Target, an XRE family transcriptional regulator from Paenibacillus (possibly a single domain of it): MYFSRGRSLLKVRLKERGIKQAELARRTGISRQMISQYANNKSSMSVEVMKTISYVLGCHMEDLYQWERHNKE

Starting binder, a 114-residue nanobody (VHH): QVQLQESGGGLVQAGGSLRLSCAASGSIAGIDLVGWYRQAPGKQREFVAISAGGLKIYAGSVKGRFTISRDNAKNTVYLQMNSLEPEDTAVYYCNVDIGGTEYWGQGTQVTVSA

The predicted pose of the binder on its target:
Amino acid sequence: MYFSRGRSLLKVRLKERGIKQAELARRTGISRQMISQYANNKSSMSVEVMKTISYVLGCHMEDLYQWERHNKE
Amino acid sequence: QVQLQESGGGLVQAGGSLRLSCAASGSIAGIDLVGWYRQAPGKQREFVAISAGGLKIYAGSVKGRFTISRDNAKNTVYLQMNSLEPEDTAVYYCNVDIGGTEYWGQGTQVTVSA
Repeated sequence: MYFSRGRSLLKVRLKERGIKQAELARRTGISRQMISQYANNKSSMSVEVMKTISYVLGCHMEDLYQWERHNKE
Repeated sequence: QVQLQESGGGLVQAGGSLRLSCAASGSIAGIDLVGWYRQAPGKQREFVAISAGGLKIYAGSVKGRFTISRDNAKNTVYLQMNSLEPEDTAVYYCNVDIGGTEYWGQGTQVTVSA
């Protein structure tokens, strides 16, 4: 059994809080380009990025992805 | 481009139900993120419900009373609203997010009388 990250939930967490991607970029110090890439699942967030973003948003790190459980092997 | 048209609003007594529909001018089958928002007079537009893949998220004030759904074959997003309260009175907006671009409907008025 193992887990993979599925859909990025960053857009969902931002929309639910009324926070724009540009505001998240400003509060975290992460470039707007990288925030957009994370939100559209073009780049994976590192553990450190996940911690930083989840702290600013007031959610848990695992809330940033829709994790998929795989029961093969 | 996608155009959205809401319908199903109206006047209803407290405790009643309404079902809002949001018809899209193009296919929504590939659209991951759809949602409903509302704006009461003199207030900021607020999140009501979001559907992303199989995940559905609701504002705390509507959880258990409202249900978001969609029918991709009909290119339609729904909001079933049960146990309506006067505080639910607002203009309700449909929203879809495609590749980072948001599309909004014109809104449909929901008025809940005591």

The site comprised target residues K11, V12, R13, K15, E16, Q21, S36, A39 and N40 in helices, R7 and Q66 in strands, and S8, L9, K20 and N41 in loops. Numbering is sequential along each chain and follows no antibody scheme. Nothing was measured: the structures were computed, and binding changes reflect how a prediction model rated each variant's interface.

In the starting complex, the nanobody's CDR1 formed a salt bridge from D32 to target R7 and rested L33 against target K11 and K15. In CDR2, I50 lay against target V12 and K15, L55 against L9, and I57 against V12, while framework F47 met target E16. In CDR3, D97 paired with target K11 and K15, and E102 with K15. This nanobody was the first baseline, and each design was made from, and compared with, the best one so far.

I57H, in CDR2, was predicted to diminish binding sharply. The isoleucine had rested on target V12, whereas the histidine variant could not be placed reliably on the target. No new contacts could therefore be read, but a polar imidazole was plausibly a poor partner for the nonpolar valine.

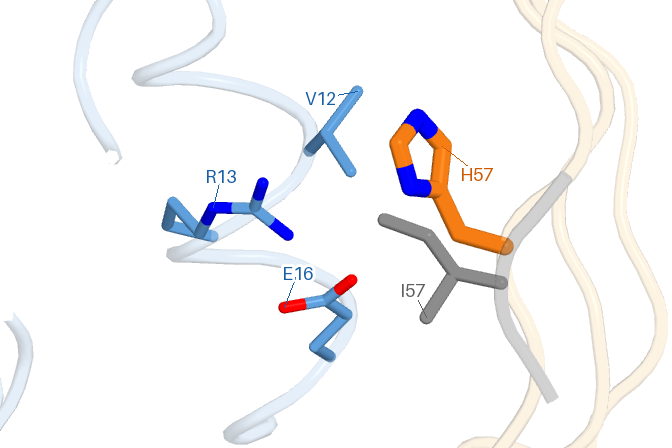
I57H with target V12, R13 and E16, showing the old side chain in gray, the new one in orange and target residues in blue. Throughout, dashed lines are the polar contacts of just the one model drawn; the text counts only contacts that most of the models share.

A52Y, also in CDR2, outperformed the baseline in silico. The alanine had only grazed target R7 and V12, but the tyrosine lay against R7, L9 and V12, and binder E102 gained a salt bridge to target K20. An aromatic ring can cover both aliphatic side chains and the flat face of an arginine, so it probably filled space that a methyl group left open. A52Y was carried forward.

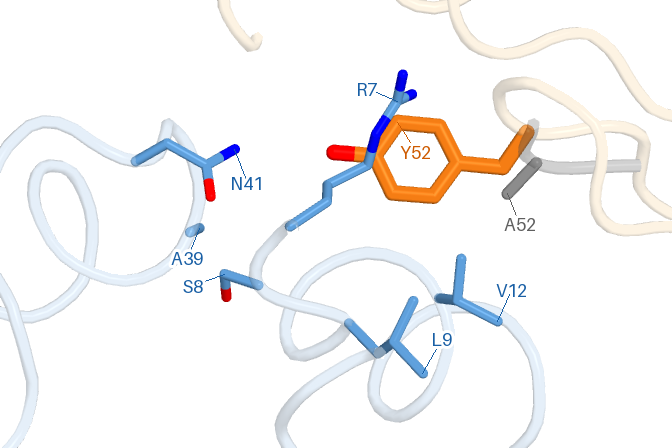
A52Y with target R7, S8, L9, V12, A39 and N41.

With D97Y in CDR3, computed binding went down steeply. The aspartate had nestled against target K11 and K15 and formed salt bridges with both. The tyrosine variant yielded no trustworthy arrangement of the complex, so the explanation remained an inference: the mutation removed a negative charge from between the lysines and put a bulky ring in its place.

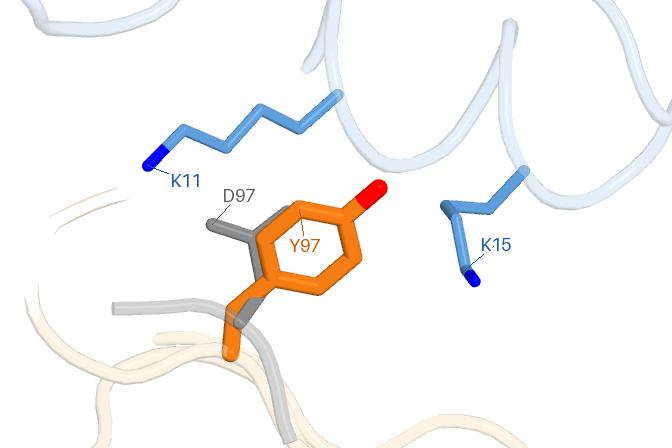
D97Y with target K11 and K15.

G100D, in CDR3, was predicted to be beneficial. Where the glycine had merely brushed target K11, the aspartate hydrogen-bonded to target Q21, S36 and N40. Binder N95 also gained a hydrogen bond to target K15, and the G99 backbone one to K11, although D97 lost its salt bridge to K11. A carboxylate accepts hydrogen bonds well from amide and hydroxyl groups, and it likely anchored the loop to this polar patch. The baseline became A52Y+G100D.

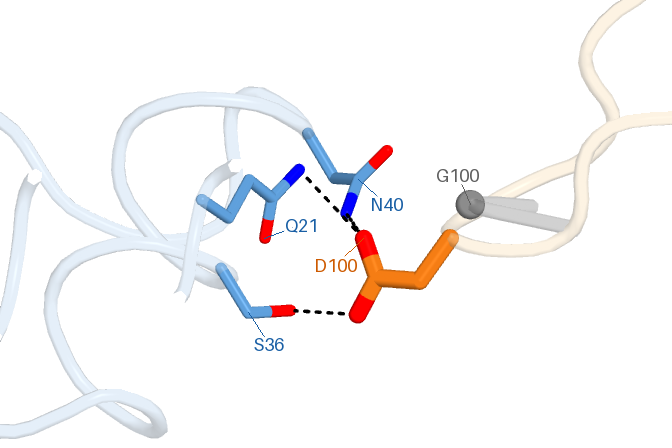
G100D with target Q21, S36 and N40.

E102D left computed binding essentially unchanged. The CDR3 glutamate had bridged target K15 and K20, and the shorter aspartate reached only K15. Binder D97 and D100 gained salt bridges to target K11, while N95 lost its hydrogen bond to K15. The contact with K20 thus appeared dispensable, or compensated, when the charge was retained. The baseline kept E102.

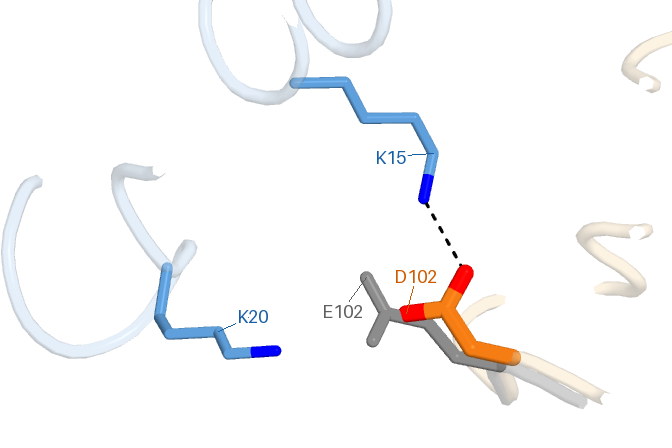
E102D with target K15 and K20.

The CDR1 mutation V34Y was predicted to be neutral. Neither valine nor tyrosine made lasting contact with the target, so the larger side chain apparently had nothing to engage. It was not adopted.

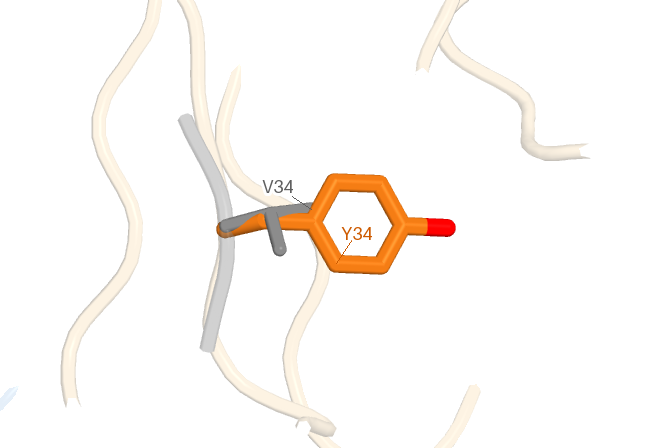
V34Y, with no target residue near enough to be drawn.

E102Y was expected to give a weaker binder than the baseline. The glutamate's salt bridges to target K15 and K20 gave way to glancing contacts with K15 and Q21. Since aspartate had been tolerated here, the loss of negative charge was a likely cause, with the ring contributing little packing in return.

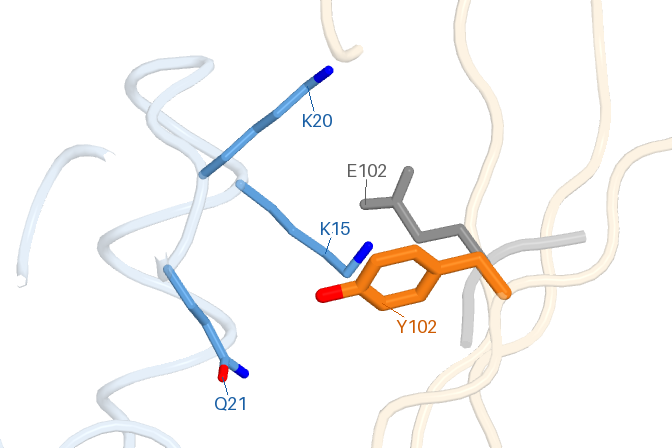
E102Y with target K15, K20 and Q21.

I98L, in CDR3, underperformed in silico. Neither isomer held a contact with the target, yet binder D100 lost its hydrogen bonds to target Q21, S36 and N40, while D97 regained its salt bridge to K11. The effect was presumably indirect. Isoleucine branches closer to the backbone than leucine does, and it may have helped hold the loop in a shape that presented D100 to its partners.

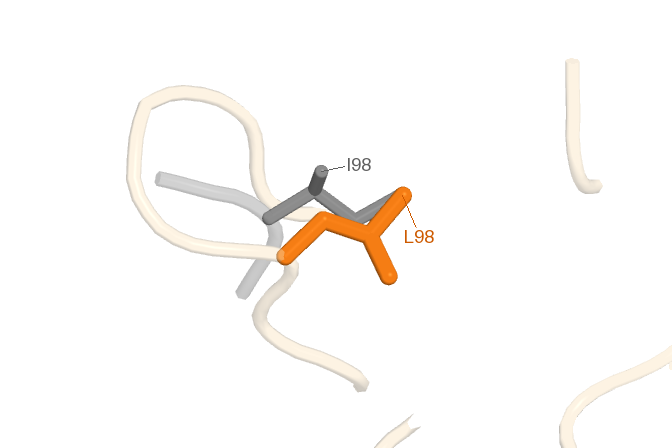
I98L, with no target residue close enough to appear.

E102W was predicted to be deleterious. In place of the salt bridges to target K15 and K20, the tryptophan spread over K15, G18, I19 and K20. Binder Y37 gained a hydrogen bond to the target K15 backbone, I50 settled against E16, and the Y52 backbone bonded to R7. However, the salt bridges from binder D32 to target R7 and from D97 to K15 disappeared, as did the G99 backbone bond to K11. Broader packing seemingly could not replace charge pairing, consistent with a preference for an acid at position 102.

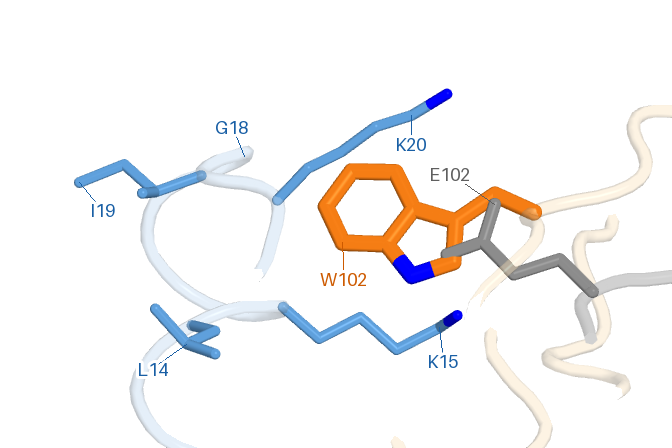
E102W with target L14, K15, G18, I19 and K20.

Computed binding went down with G99D in CDR3. The glycine backbone had hydrogen-bonded to target K11, whereas the aspartate found no stable partner. Binder D97 and D100 gained salt bridges to K11, and N95 lost its bond to target K15. The same shifts had accompanied the neutral E102D, which suggested that the cost lay at position 99 itself, where glycine may have permitted a backbone geometry less accessible to aspartate.

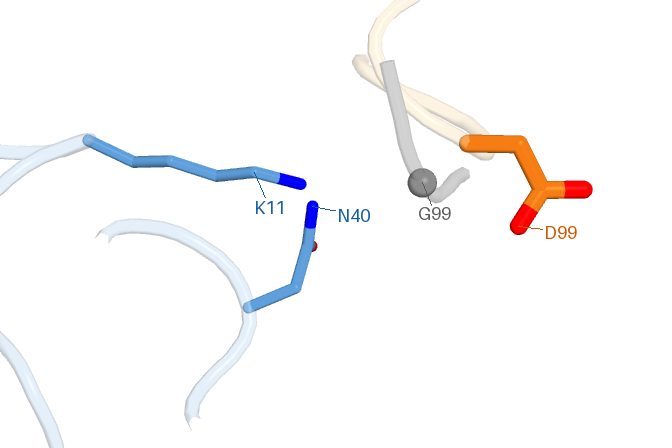
G99D with target K11 and N40.

Y52F performed on a par with the baseline in silico. Phenylalanine covered target R7, L9 and V12 just as tyrosine had. The predicted benefit at this CDR2 position therefore seemed to come from the ring, with little owed to the hydroxyl. Y52 was retained.

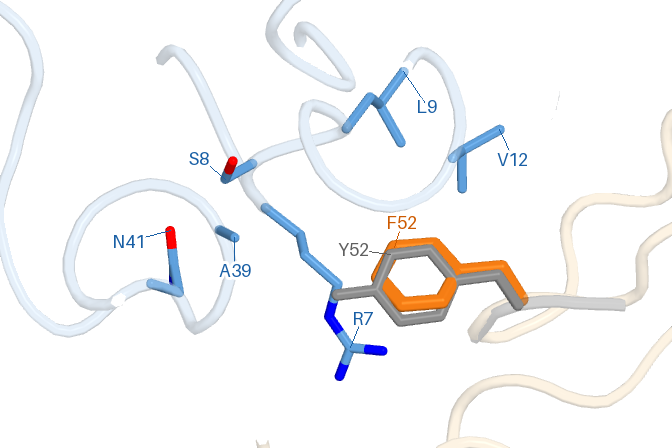
Y52F with target R7, S8, L9, V12, A39 and N41.

G30D, in CDR1, had no appreciable effect on predicted binding. The position made no persistent contact with the target before or after the mutation. Although the site was rich in basic residues, an added acid apparently offered nothing without a partner in reach, and the baseline stood.

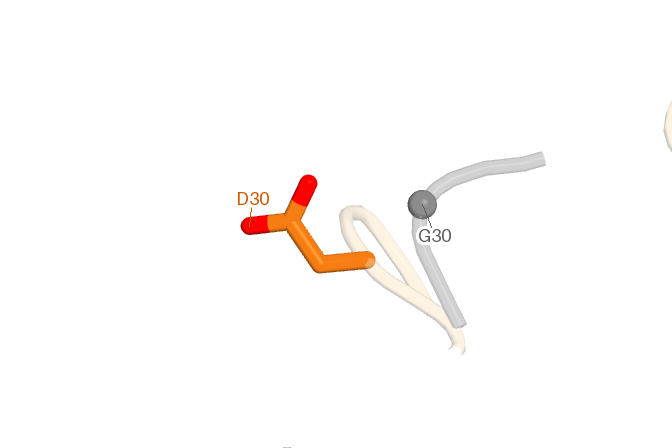
G30D, with the old binder laid onto the new pose and no target residue near enough to be drawn.

N95Y, at the base of CDR3, was predicted to diminish binding. The asparagine's hydrogen bond to target K15 was replaced by packing against the same lysine. Elsewhere, binder Y37 bonded to the K15 backbone, I50 closed onto target V12, and D97 paired with K11. These gains left the decline without a clear explanation in the contacts, though a rigid ring may have been awkward to accommodate beside K15.

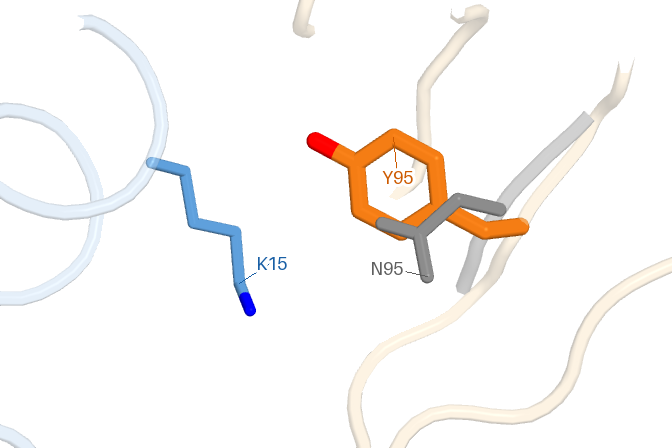
N95Y with target K15.

The CDR2 mutation I50G underperformed the baseline in silico. The isoleucine had made only light contact with target V12, K15 and E16 in the baseline, and glycine made none that lasted. Even this loose cover may have been useful, or the side chain may have supported the neighboring binder surface, which glycine would leave hollow and more flexible.

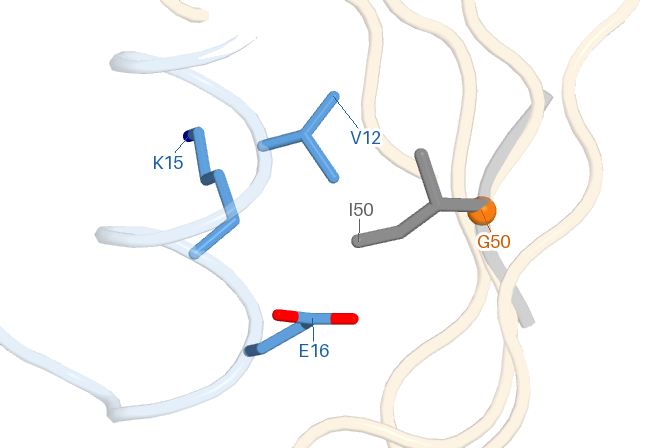
I50G with target V12, K15 and E16.

N95M was expected to bind about as well as the baseline. Methionine, like tyrosine, traded the hydrogen bond to target K15 for packing, and binder D97 again paired with target K11. The hydrogen bond was therefore probably not essential, and the difference from N95Y pointed to shape, since a slender, flexible chain can adapt where a ring cannot. N95 stayed in the baseline.

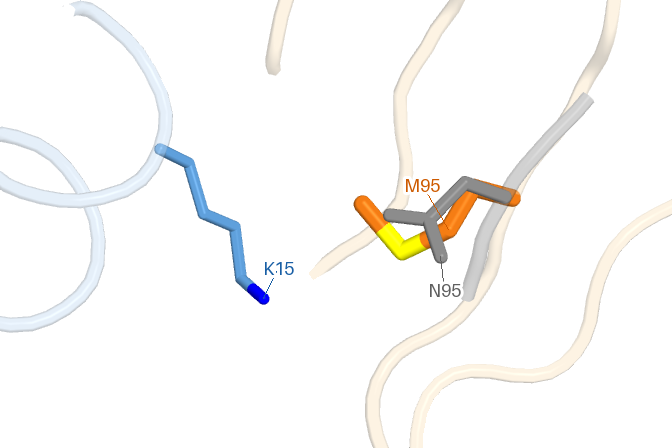
N95M with target K15.

Computed binding held steady with L33I in CDR1. The leucine had lain along target K11 and K15, and the isoleucine did the same while also reaching V12. Either aliphatic residue seemed adequate for the hydrocarbon stems of the lysines, and the mutation was not kept.

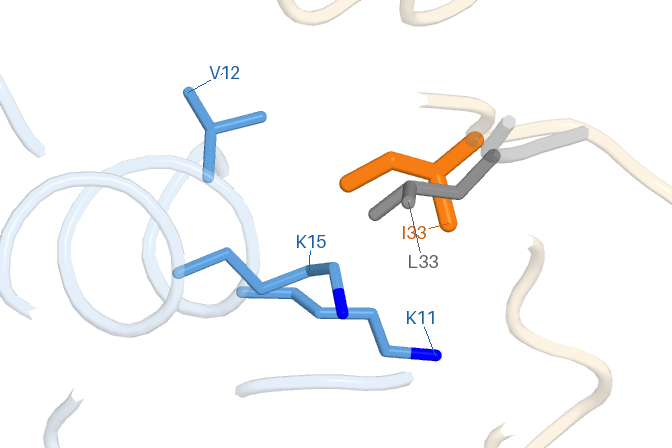
L33I with target K11, V12 and K15.

I50Y was predicted to be strongly deleterious. The isoleucine's light contacts with target V12, K15 and E16 became firmer packing of tyrosine on V12 and K15, so the contacts alone did not account for the drop. Taken with I50G, the result suggested a space suited to a medium aliphatic side chain, which glycine underfilled and tyrosine crowded.

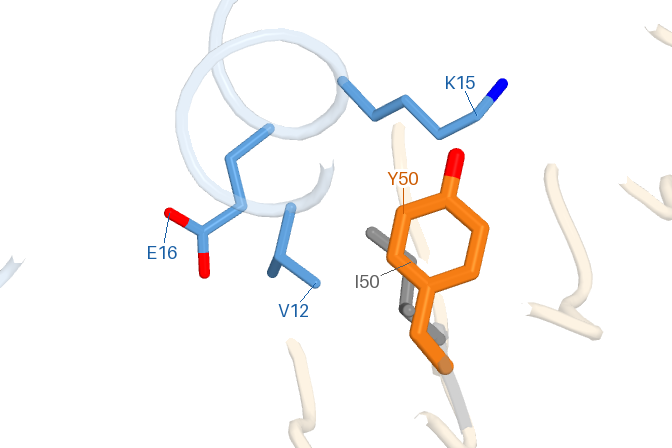
I50Y with target V12, K15 and E16.

I57F, in CDR2, was predicted to boost binding. In the baseline, the isoleucine had rested on target V12 and E16, whereas the phenylalanine covered L9 and V12. Binder L55 moved from target L9 to Q66, I50 packed more closely on V12, and framework Y37 gained a hydrogen bond to the target K15 backbone. The ring probably joined Y52 in burying the nonpolar patch. Histidine, also aromatic, had fared poorly here on the starting nanobody, which suggested that hydrophobicity mattered and a ring alone was not enough. The baseline became A52Y+I57F+G100D.

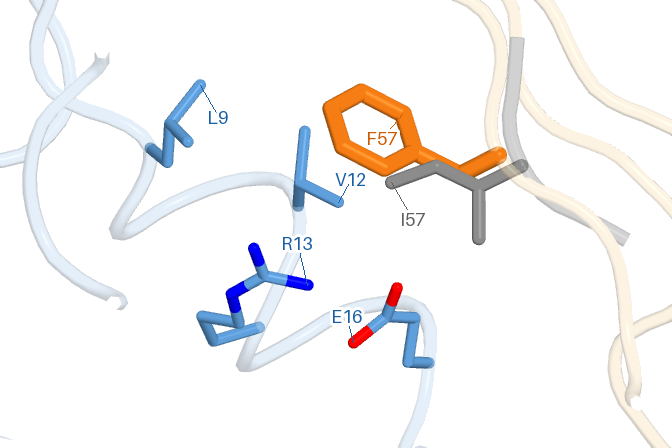
I57F with target L9, V12, R13 and E16.

On this baseline, D97Y was again expected to give a weaker binder, though the drop was less severe than before. The aspartate had packed against target K15 and formed a salt bridge with it. This time a pose was obtained, with the tyrosine lying against target K11 and K15 and binder Y37 also packing on K15. The strengthened contacts elsewhere may have kept the complex in place, but packing apparently still did not substitute for the charge. D97 was retained.

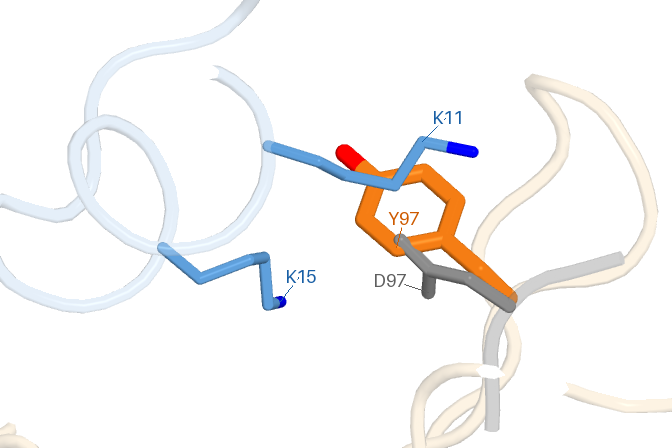
D97Y with target K11 and K15.

The best design overall was A52Y+I57F+G100D, which had a confidently modelled interface and far outperformed the starting nanobody in silico.

Final sequence: QVQLQESGGGLVQAGGSLRLSCAASGSIAGIDLVGWYRQAPGKQREFVAISYGGLKFYAGSVKGRFTISRDNAKNTVYLQMNSLEPEDTAVYYCNVDIGDTEYWGQGTQVTVSA

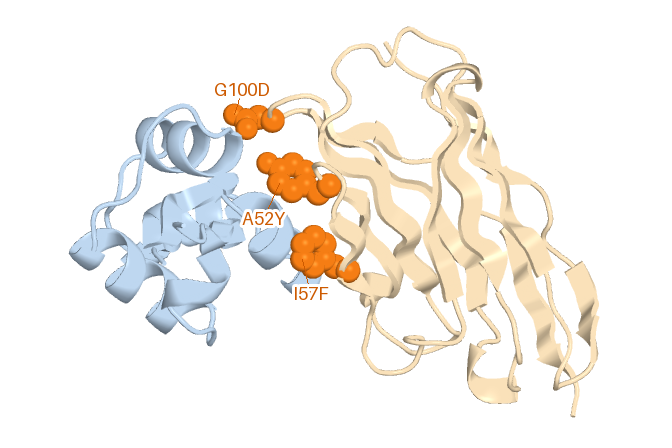
The whole final complex, with the target in pale blue, the binder in pale orange and the side chains that differ from the start as orange spheres.

The predictions favored a binder that covered the nonpolar patch at target L9 and V12 with aromatic rings: tyrosine or phenylalanine at binder position 52, also lying against target R7, and phenylalanine at 57. Y52 hydrogen-bonded to target N41 in the final model, although the earlier Y52F comparison suggested that its hydroxyl was optional. Beside the rings, medium aliphatic residues were preferred, with isoleucine at 50 and leucine or isoleucine at 33. Binder F47 on target E16, L55 on Q66, Y37 at the K15 backbone and D32, now paired with K11, rounded out the interface but were never varied.

In CDR3, the predictions favored acids placed next to specific partners: D97 at target K15, glutamate or aspartate at 102 near the same lysine, and D100 at target Q21, S36 and N40. They also favored keeping I98 and G99, probably for the shape of the loop, and accepted asparagine or methionine at 95. They disfavored aromatic replacements for the acids at 97 and 102, tyrosine at 50 or 95, glycine at 50, and histidine at 57. Extra charge or bulk away from the target, as at positions 30 and 34, brought no computed gain.